Substitutions in a minibinder against the molybdopterin synthase sulfur carrier subunit

The surface covered by this 80-residue helical minibinder runs across several strands of its target and out along the C-terminal tail. Its centre is hydrophobic, with polar and charged groups around the rim. The target is the molybdopterin synthase sulfur carrier subunit from Actinomycetes.

Target sequence: MSTPPRTPAGPVTVRYFAGARAATGIESETRSAATLEELVGQLVDAHGERLERVLTACSFLVDGTQTRDRSLPLAPGAVVDVLPPFAGG

Starting binder sequence: GDEEIKEFMKEVLKLLYPGEPQKSIDKNTEKFLPKVIEVLGHYSLDEITVERVKKISDDDEVVMLMLLMRSRHKELKAAQ

The two are predicted to dock like this:
């Protein structure tokens, strides 16, 4: 029995807001990742511990839909929004 | 009207912060409500983009809240 093919990694746009934008110093970037978990690992590797700490509390939107499932496959051209918790709460 | 917007904002915030006290949810709702009303005077939730919200407010928290409200709206439409 052959293993089903995995979704290939494709271009994913990442947009940063609030504390996530502050942690990275940029508004957006492009990465190649097949799952949200793979993407998050790349972002931590690129931006370090400051971003890693912010991400523990973030919500993510994938193509405008909120998710907590980090194993979620990412289609080529997907847009991921990194949304940290609101201040003041 | 404004009351419908306010109640929807509370629902969205409760979904994102399920452990937060109602007082905290109410405080954040009141904080952002005037700007959210202003945005929805120009665009329906289906029309919301980062660029469109930023023309009205540079506050990242307003932008995030509008994106989350749009996400919830889309989810509700898909359900029925």
């Amino acid at each position: 029995m052959s293993t089903p093919p995995r979704t290939p990694a494709g271009p994913v746009t990442v947009r940063y807001f609030a504390g996530a934008r502050a942690a990275t110093g940029i508004e957006s970037e492009t990465r190649s990742a097949a799952t949200l978990e793979e993407l998050v690992g790349q972002l931590v590797d690129a931006h370090g511990e400051r971003l890693e700490r912010v991400l523990t509390a973030c919500s993510f939107l994938v193509d405008g839909t909120q998710t907590r499932d980090r194993s979620l496959p990412l289609a080529p051209g997907a847009v991921v929004d990194v949304l940290p918790p609101f201040a003041g709460g | 009207g404004d009351e419908e917007i306010k109640e929807f904002m509370k629902e969205v915030l409760k979904l994102l912060y399920p452990g937060e006290p109602q007082k905290s949810i109410d405080k954040n709702t009141e904080k952002f409500l005037p700007k959210v009303i202003e945005v929805l005077g120009h665009y329906s939730l289906d029309e919301i983009t980062v660029e469109r919200v930023k023309k009205i407010s540079d506050d990242d928290e307003v932008v995030m809240l509008m994106l989350l409200m749009r996400s919830r709206h889309k989810e509700l439409k898909a359900a029925q």

All structures and effects on binding described here are computed predictions rather than measurements.

At the start, the binder's fourth helix supplies most of the interface. Its Met64 lies between target Phe17 and Phe86, while Asp60 pairs with target Arg21. Each trial modifies the working design, meaning the best so far, and its substitutions are carried forward only if predicted binding improves.

(1) L65F replaces a leucine in binder helix 4 that rests against Phe86 of the target's tail. In the prediction, the substitution appears beneficial to binding, and it enters the working design. Phe65 touches the same partner, so the gain plausibly comes from a better fit between aromatic rings.

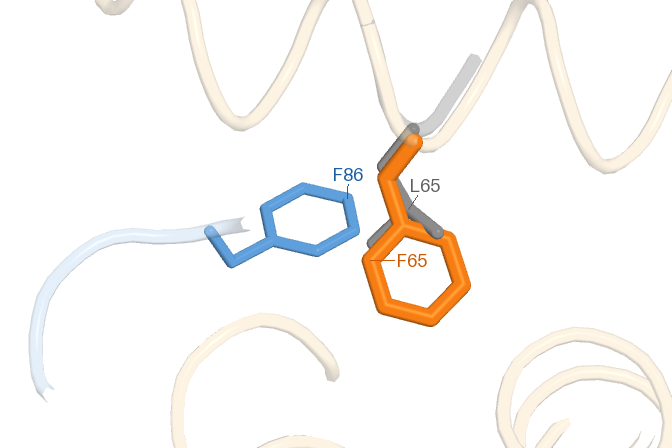
L65F beside target Phe86, with the old side chain in gray, the new one in orange and the target in blue. Here and below, any dashes link polar atoms that lie close in one sampled model; the description keeps to bonds found in a majority of the models.

(2) L16I exchanges a helix 1 leucine, which lies against target Gln66, for its isomer. As modelled, this probably makes no difference to binding, and Leu16 stays. Isoleucine keeps the contact, presumably offering the polar glutamine much the same hydrocarbon surface.

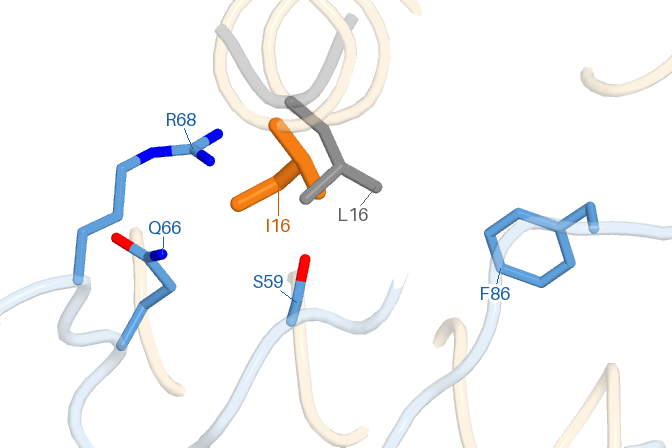
L16I with target Ser59, Gln66, Arg68 and Phe86.

(3) E61Q neutralizes a helix 4 glutamate that touches target Phe86 and hydrogen-bonds to the backbone of Ala87. The prediction flags it as probably indistinguishable from the working design. Gln61 stays against Phe86 but loses the bond, while binder Leu16 and Tyr17 gain hydrogen bonds to target Ser59 and Leu83, respectively. Either the lost bond matters little or these compensate.

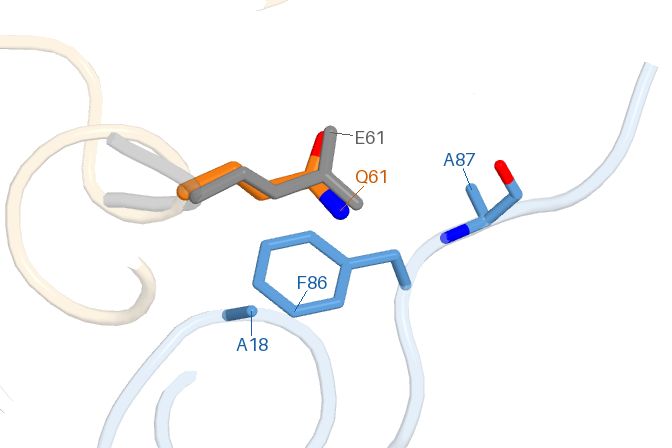
E61Q with target Ala18, Phe86 and Ala87.

(4) Y17L/F65V removes two binder rings: loop residue Tyr17, which covers target Pro85 and Phe86, and Phe65, which also meets Phe86. After these substitutions, the binder is predicted to hold the target more loosely than the working design does. Both new residues reach Phe86, but position 17 leaves Pro85 and binder Leu68 leaves Phe86. Thinner packing around the tail is a likely cause, though this trial alone cannot apportion it.

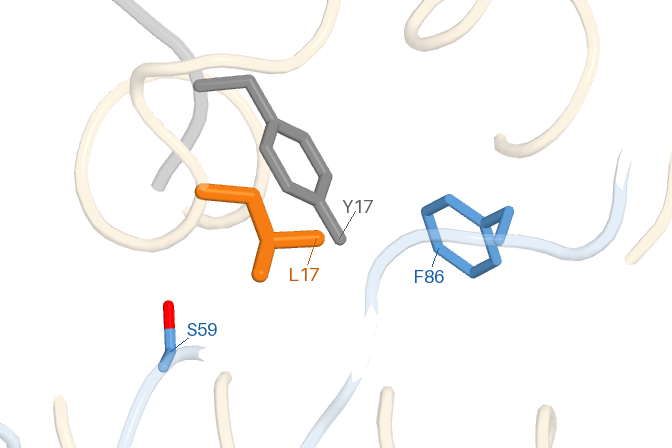
Y17L with target Ser59 and Phe86, the old binder laid onto the new pose.

(5) E61M puts a nonpolar chain where binder Glu61 meets target Phe86 and the Ala87 backbone. For the complex, this is computed to be an affinity-reducing change. Met61 retains Phe86 but not the hydrogen bond, and new bonds from binder Leu16 and Tyr17 do not rescue it. Since glutamine loses the same bond without penalty, polarity may matter more here than that particular bond.

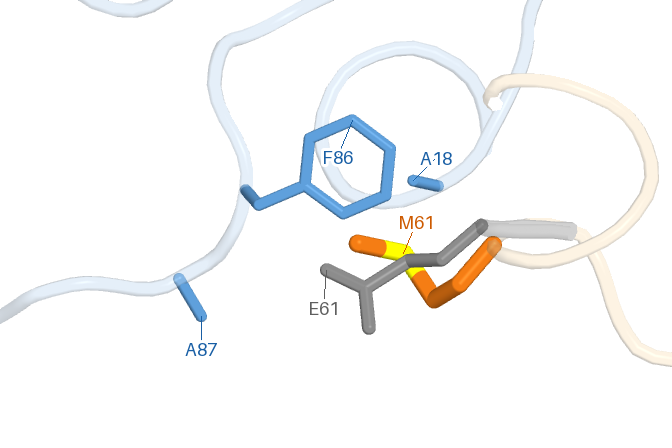
E61M with target Ala18, Phe86 and Ala87.

(6) Y17L, now alone, replaces the binder tyrosine lying over target Pro85 and Phe86. Once it is introduced, the modelled interaction persists essentially unaltered, and Tyr17 stays. Leucine touches only Phe86, which seems sufficient. The loss in trial 4 therefore points to F65V, either by itself or in combination with Y17L.

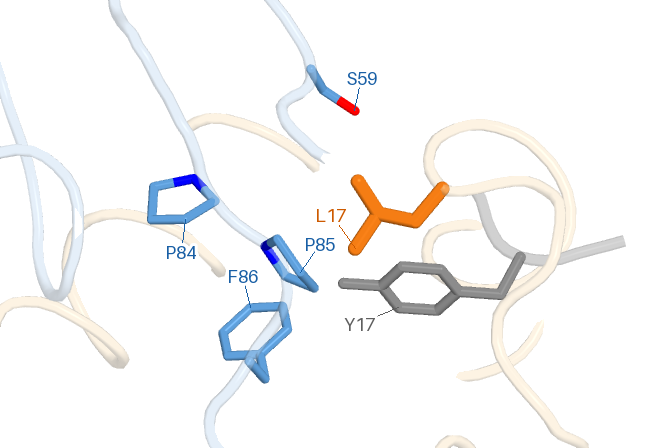
Y17L with target Ser59, Pro84, Pro85 and Phe86.

(7) D60N removes the charge from a helix 4 aspartate that touches target Phe17 and Ala18, hydrogen-bonds to the Ala18 backbone and forms a salt bridge with Arg21. The substitution appears detrimental to predicted binding. Asn60 keeps Phe17 and the backbone bond but loses the salt bridge and the packing against Ala18. Because the two side chains are so alike in shape, the missing charge is the likeliest cause, although contacts also shift at binder Tyr17 and Val50.

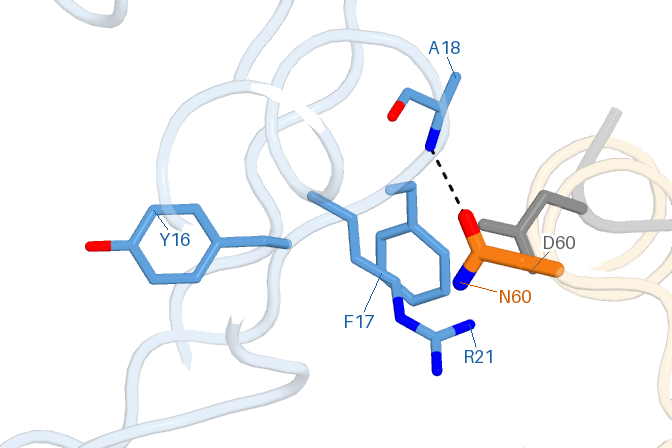
D60N with target Tyr16, Phe17, Ala18 and Arg21.

(8) F65H places a smaller, more polar ring where binder Phe65 meets target Phe86. This probably leaves computed binding unchanged, and Phe65 stays. His65 has no persistent partner, and binder Phe32 and Met64 also part from Phe86, while Leu16 and Tyr17 gain contacts around target Ser59 and Leu83. These shifts may offset each other, but the contacts do not clearly explain the tolerance.

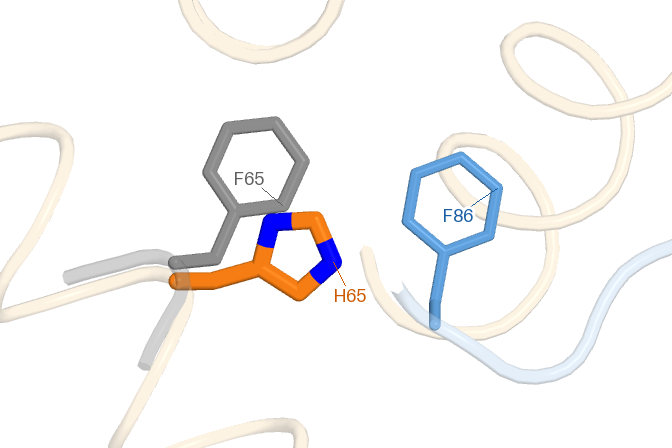
F65H beside target Phe86.

(9) E61I/K74Q alters two charged residues in helix 4: Glu61, at target Phe86 and Ala87, and Lys74, which hydrogen-bonds to target Thr65 and the Asp63 backbone. The prediction marks the pair as probably looser than the working design. Ile61 keeps only Phe86, Gln74 makes no lasting contact, and binder Phe32 and Leu68 withdraw from Phe86. A nonpolar residue at 61 may again be costly, but neither substitution is isolated here.

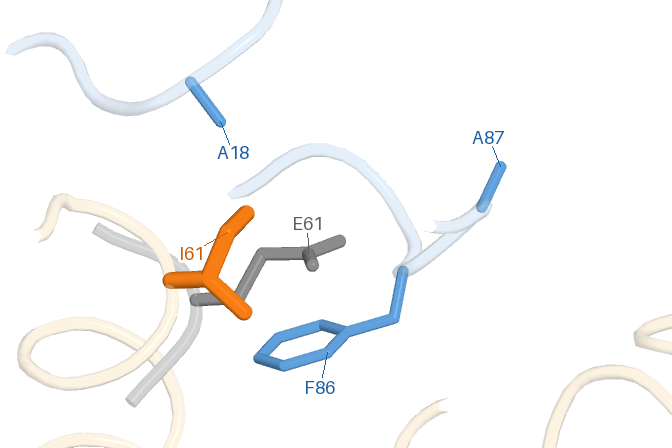
E61I with target Ala18, Phe86 and Ala87.

(10) L68T shortens a helix 4 side chain that spans target Leu83 and Phe86. After the substitution, the binder is expected to grip less tightly than the working design does. Thr68 only grazes Leu83 and no longer reaches Phe86. The small polar residue probably leaves this hydrophobic patch underfilled.

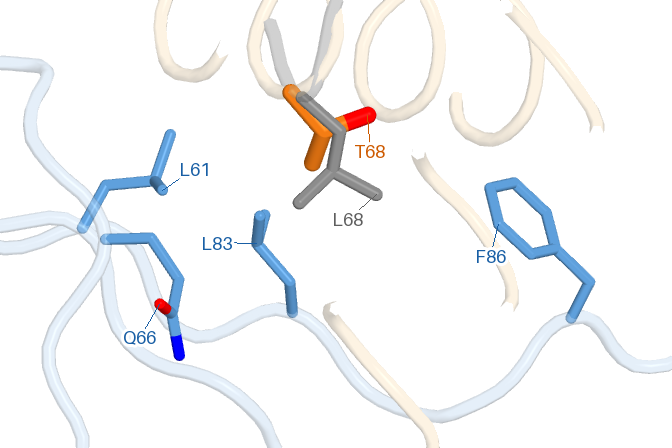
L68T with target Leu61, Gln66, Leu83 and Phe86.

(11) M64V/L68Y redistributes bulk along helix 4, where Met64 contacts target Phe17, Leu83, Pro84 and Phe86, and Leu68 contacts Leu83 and Phe86. The pair is predicted to reduce affinity greatly. Val64 loses Pro84, and Tyr68 gives up Phe86 while hydrogen-bonding to target Ser59 and the Leu83 backbone. The added bonds apparently cannot replace the original packing, and valine suits helices poorly, but either substitution could be responsible.

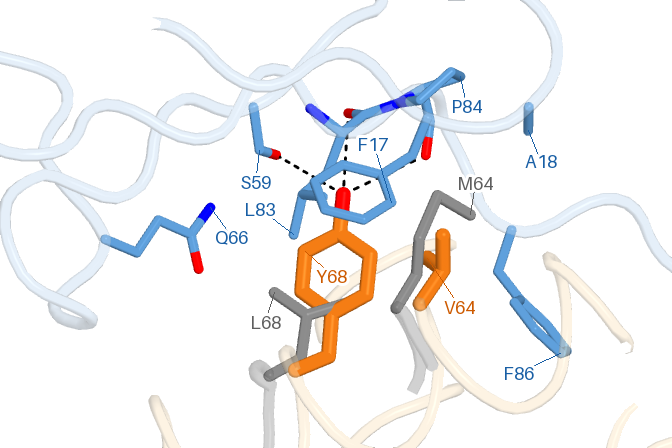
M64V/L68Y with target Phe17, Ser59, Leu83, Pro84 and Phe86 among the residues drawn.

(12) D60Y/L68W introduces large aromatics at binder Asp60, the partner of target Ala18 and Arg21, and at Leu68, over target Leu83 and Phe86. Once both are present, the computed interaction weakens sharply. No reliable bound arrangement emerges, so new contacts cannot be assigned. Crowding and the loss of the acidic group are plausible causes.

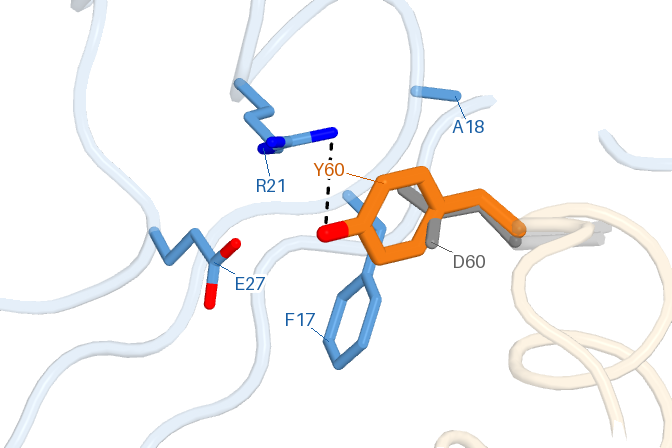
D60Y with target Phe17, Ala18, Arg21 and Glu27.

(13) L15Y/K54R changes Leu15 in helix 1, whose backbone hydrogen-bonds to target Arg68, and Lys54 in helix 3, which sits near the like charge of target Arg21. The pair appears beneficial to predicted binding, and both join the working design. Tyr15 keeps the backbone bond. Arg54 remains near Arg21 but forms a salt bridge with target Glu27, a pairing that lysine also makes in the starting model. That bridge may explain the gain, although a contribution from Tyr15 cannot be excluded.

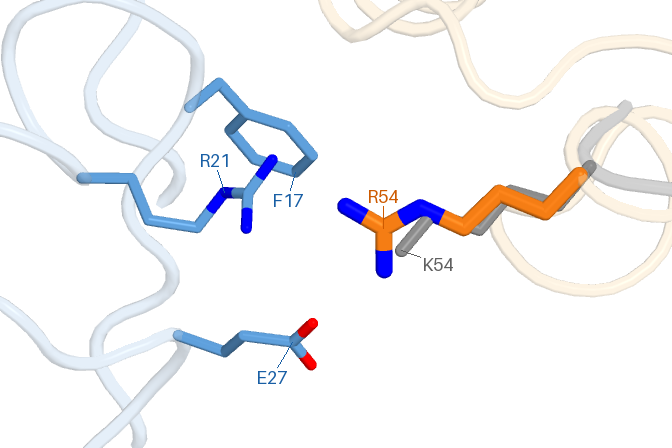
K54R with target Phe17, Arg21 and Glu27.

(14) E61F/L68F puts phenylalanine at two binder positions touching target Phe86: Glu61, which also bonds to Ala87, and Leu68, which also covers Leu83. As modelled, this probably impairs binding severely. Phe61 lies against target Ala18, Gly88 and Gly89, and Phe68 against Ser59, Leu61 and Leu83. Neither meets Phe86, suggesting that contacts gained elsewhere are a poor exchange for enclosing that ring, though the two effects cannot be separated.

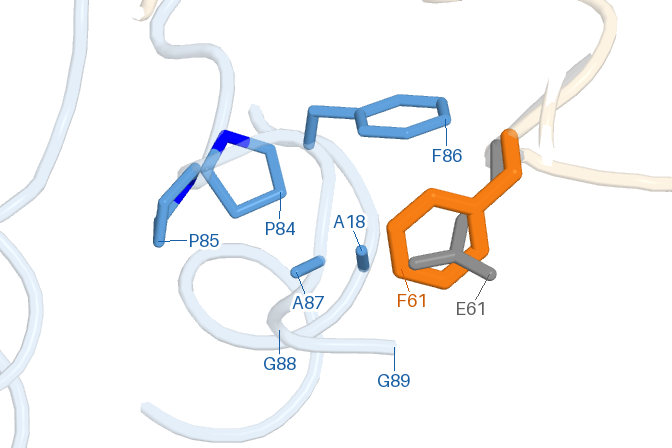
E61F with target Ala18 and the tail from Pro84 to Gly89.

(15) L16S puts a small hydroxyl-bearing residue in place of binder Leu16, which rests on target Gln66 and bonds through its backbone to Arg68. The prediction flags it as probably tighter than the working design, and it is carried forward. Ser16 trades those contacts for a hydrogen bond to Gln66. Binder Tyr15 now lies against Gln66 as well, and Tyr17 gains target Ser59 and the Leu83 backbone. Given the neutral result with isoleucine, a small polar residue may better match this rim and let its neighbours settle closer.

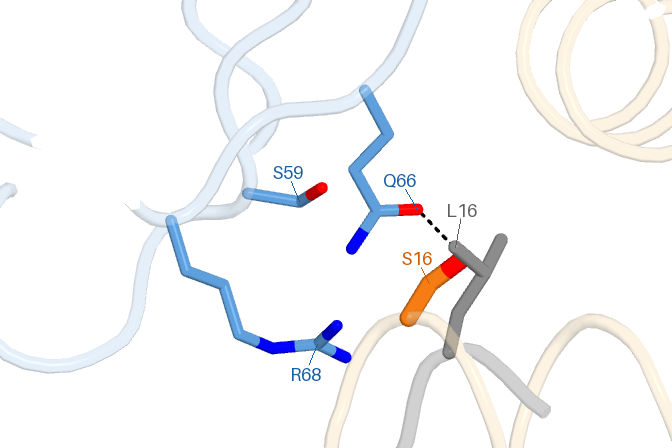
L16S with target Ser59, Gln66 and Arg68.

(16) E20G removes the side chain of a binder loop glutamate that only brushes target Pro85. After the substitution, the binder is predicted to hold on about as tightly as the working design does. Gly20 has no stable contact, and binder Asn28 loses its hydrogen bond to the target's Gly89 backbone. Both interactions seem peripheral.

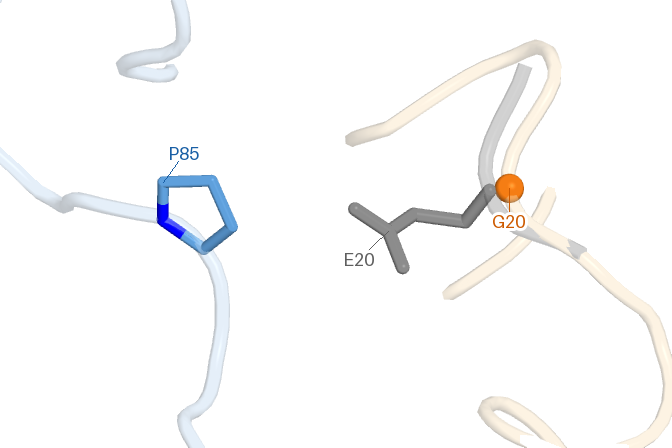
E20G beside target Pro85.

(17) K74A truncates the binder lysine that hydrogen-bonds to target Thr65 and the Asp63 backbone. In the modelled complex, this is an affinity-neutral change. Ala74 makes no regular contact, so the lysine's bonds probably add little, perhaps because water competes for them. This makes E61I the likelier source of the loss in trial 9.

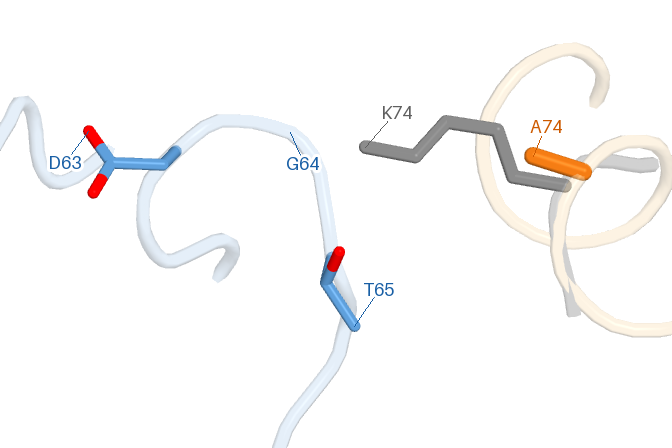
K74A with target Asp63, Gly64 and Thr65.

(18) K27F replaces a helix 2 lysine that lies against the target's terminal Gly89. With the ring in place, the predicted interaction remains about as strong, and Lys27 stays. Phe27 covers Gly88 and Gly89, while binder Asn28 gains contact with target Phe86 and loses its bond to Gly89. Flexible terminal glycines probably offer a ring little to grip.

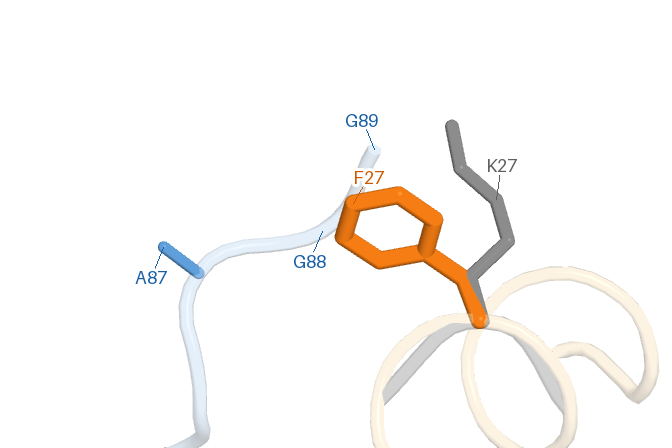
K27F with target Ala87, Gly88 and Gly89.

The best design overall is that of trial 15, which carries L15Y/L16S/K54R/L65F. Its predicted binding is far better than that of the start, and its interface is modelled with confidence.

Final binder sequence: GDEEIKEFMKEVLKYSYPGEPQKSIDKNTEKFLPKVIEVLGHYSLDEITVERVRKISDDDEVVMFMLLMRSRHKELKAAQ

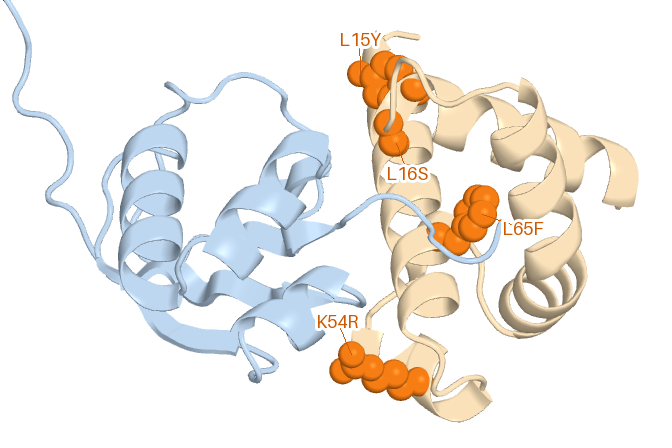
The whole final complex, with the target in pale blue, the binder in pale orange and side chains that differ from the start as orange spheres.

The predictions favor a binder that encloses target Phe86 and covers Phe17 and Leu83 with well-fitted hydrophobic side chains. Binder Met64 and Leu68 form the centre of this packing, although Met64 is never varied alone. At 65, phenylalanine is preferred to leucine, histidine is tolerated and valine is suspect. Around this centre, the predictions favor aspartate at 60 opposite target Arg21, glutamate or glutamine at 61, and serine at 16 facing target Gln66. Binder Tyr15 and Arg54 are favored as a pair.

The substitutions tried singly at binder positions 17, 20, 27 and 74 make little predicted difference. Those to avoid are the ones that remove the charge at 60, make 61 nonpolar or put a small polar residue at 68. Aromatics at 68 also warrant caution: each is tried alongside another helix 4 substitution, and every such pair brings a large predicted loss.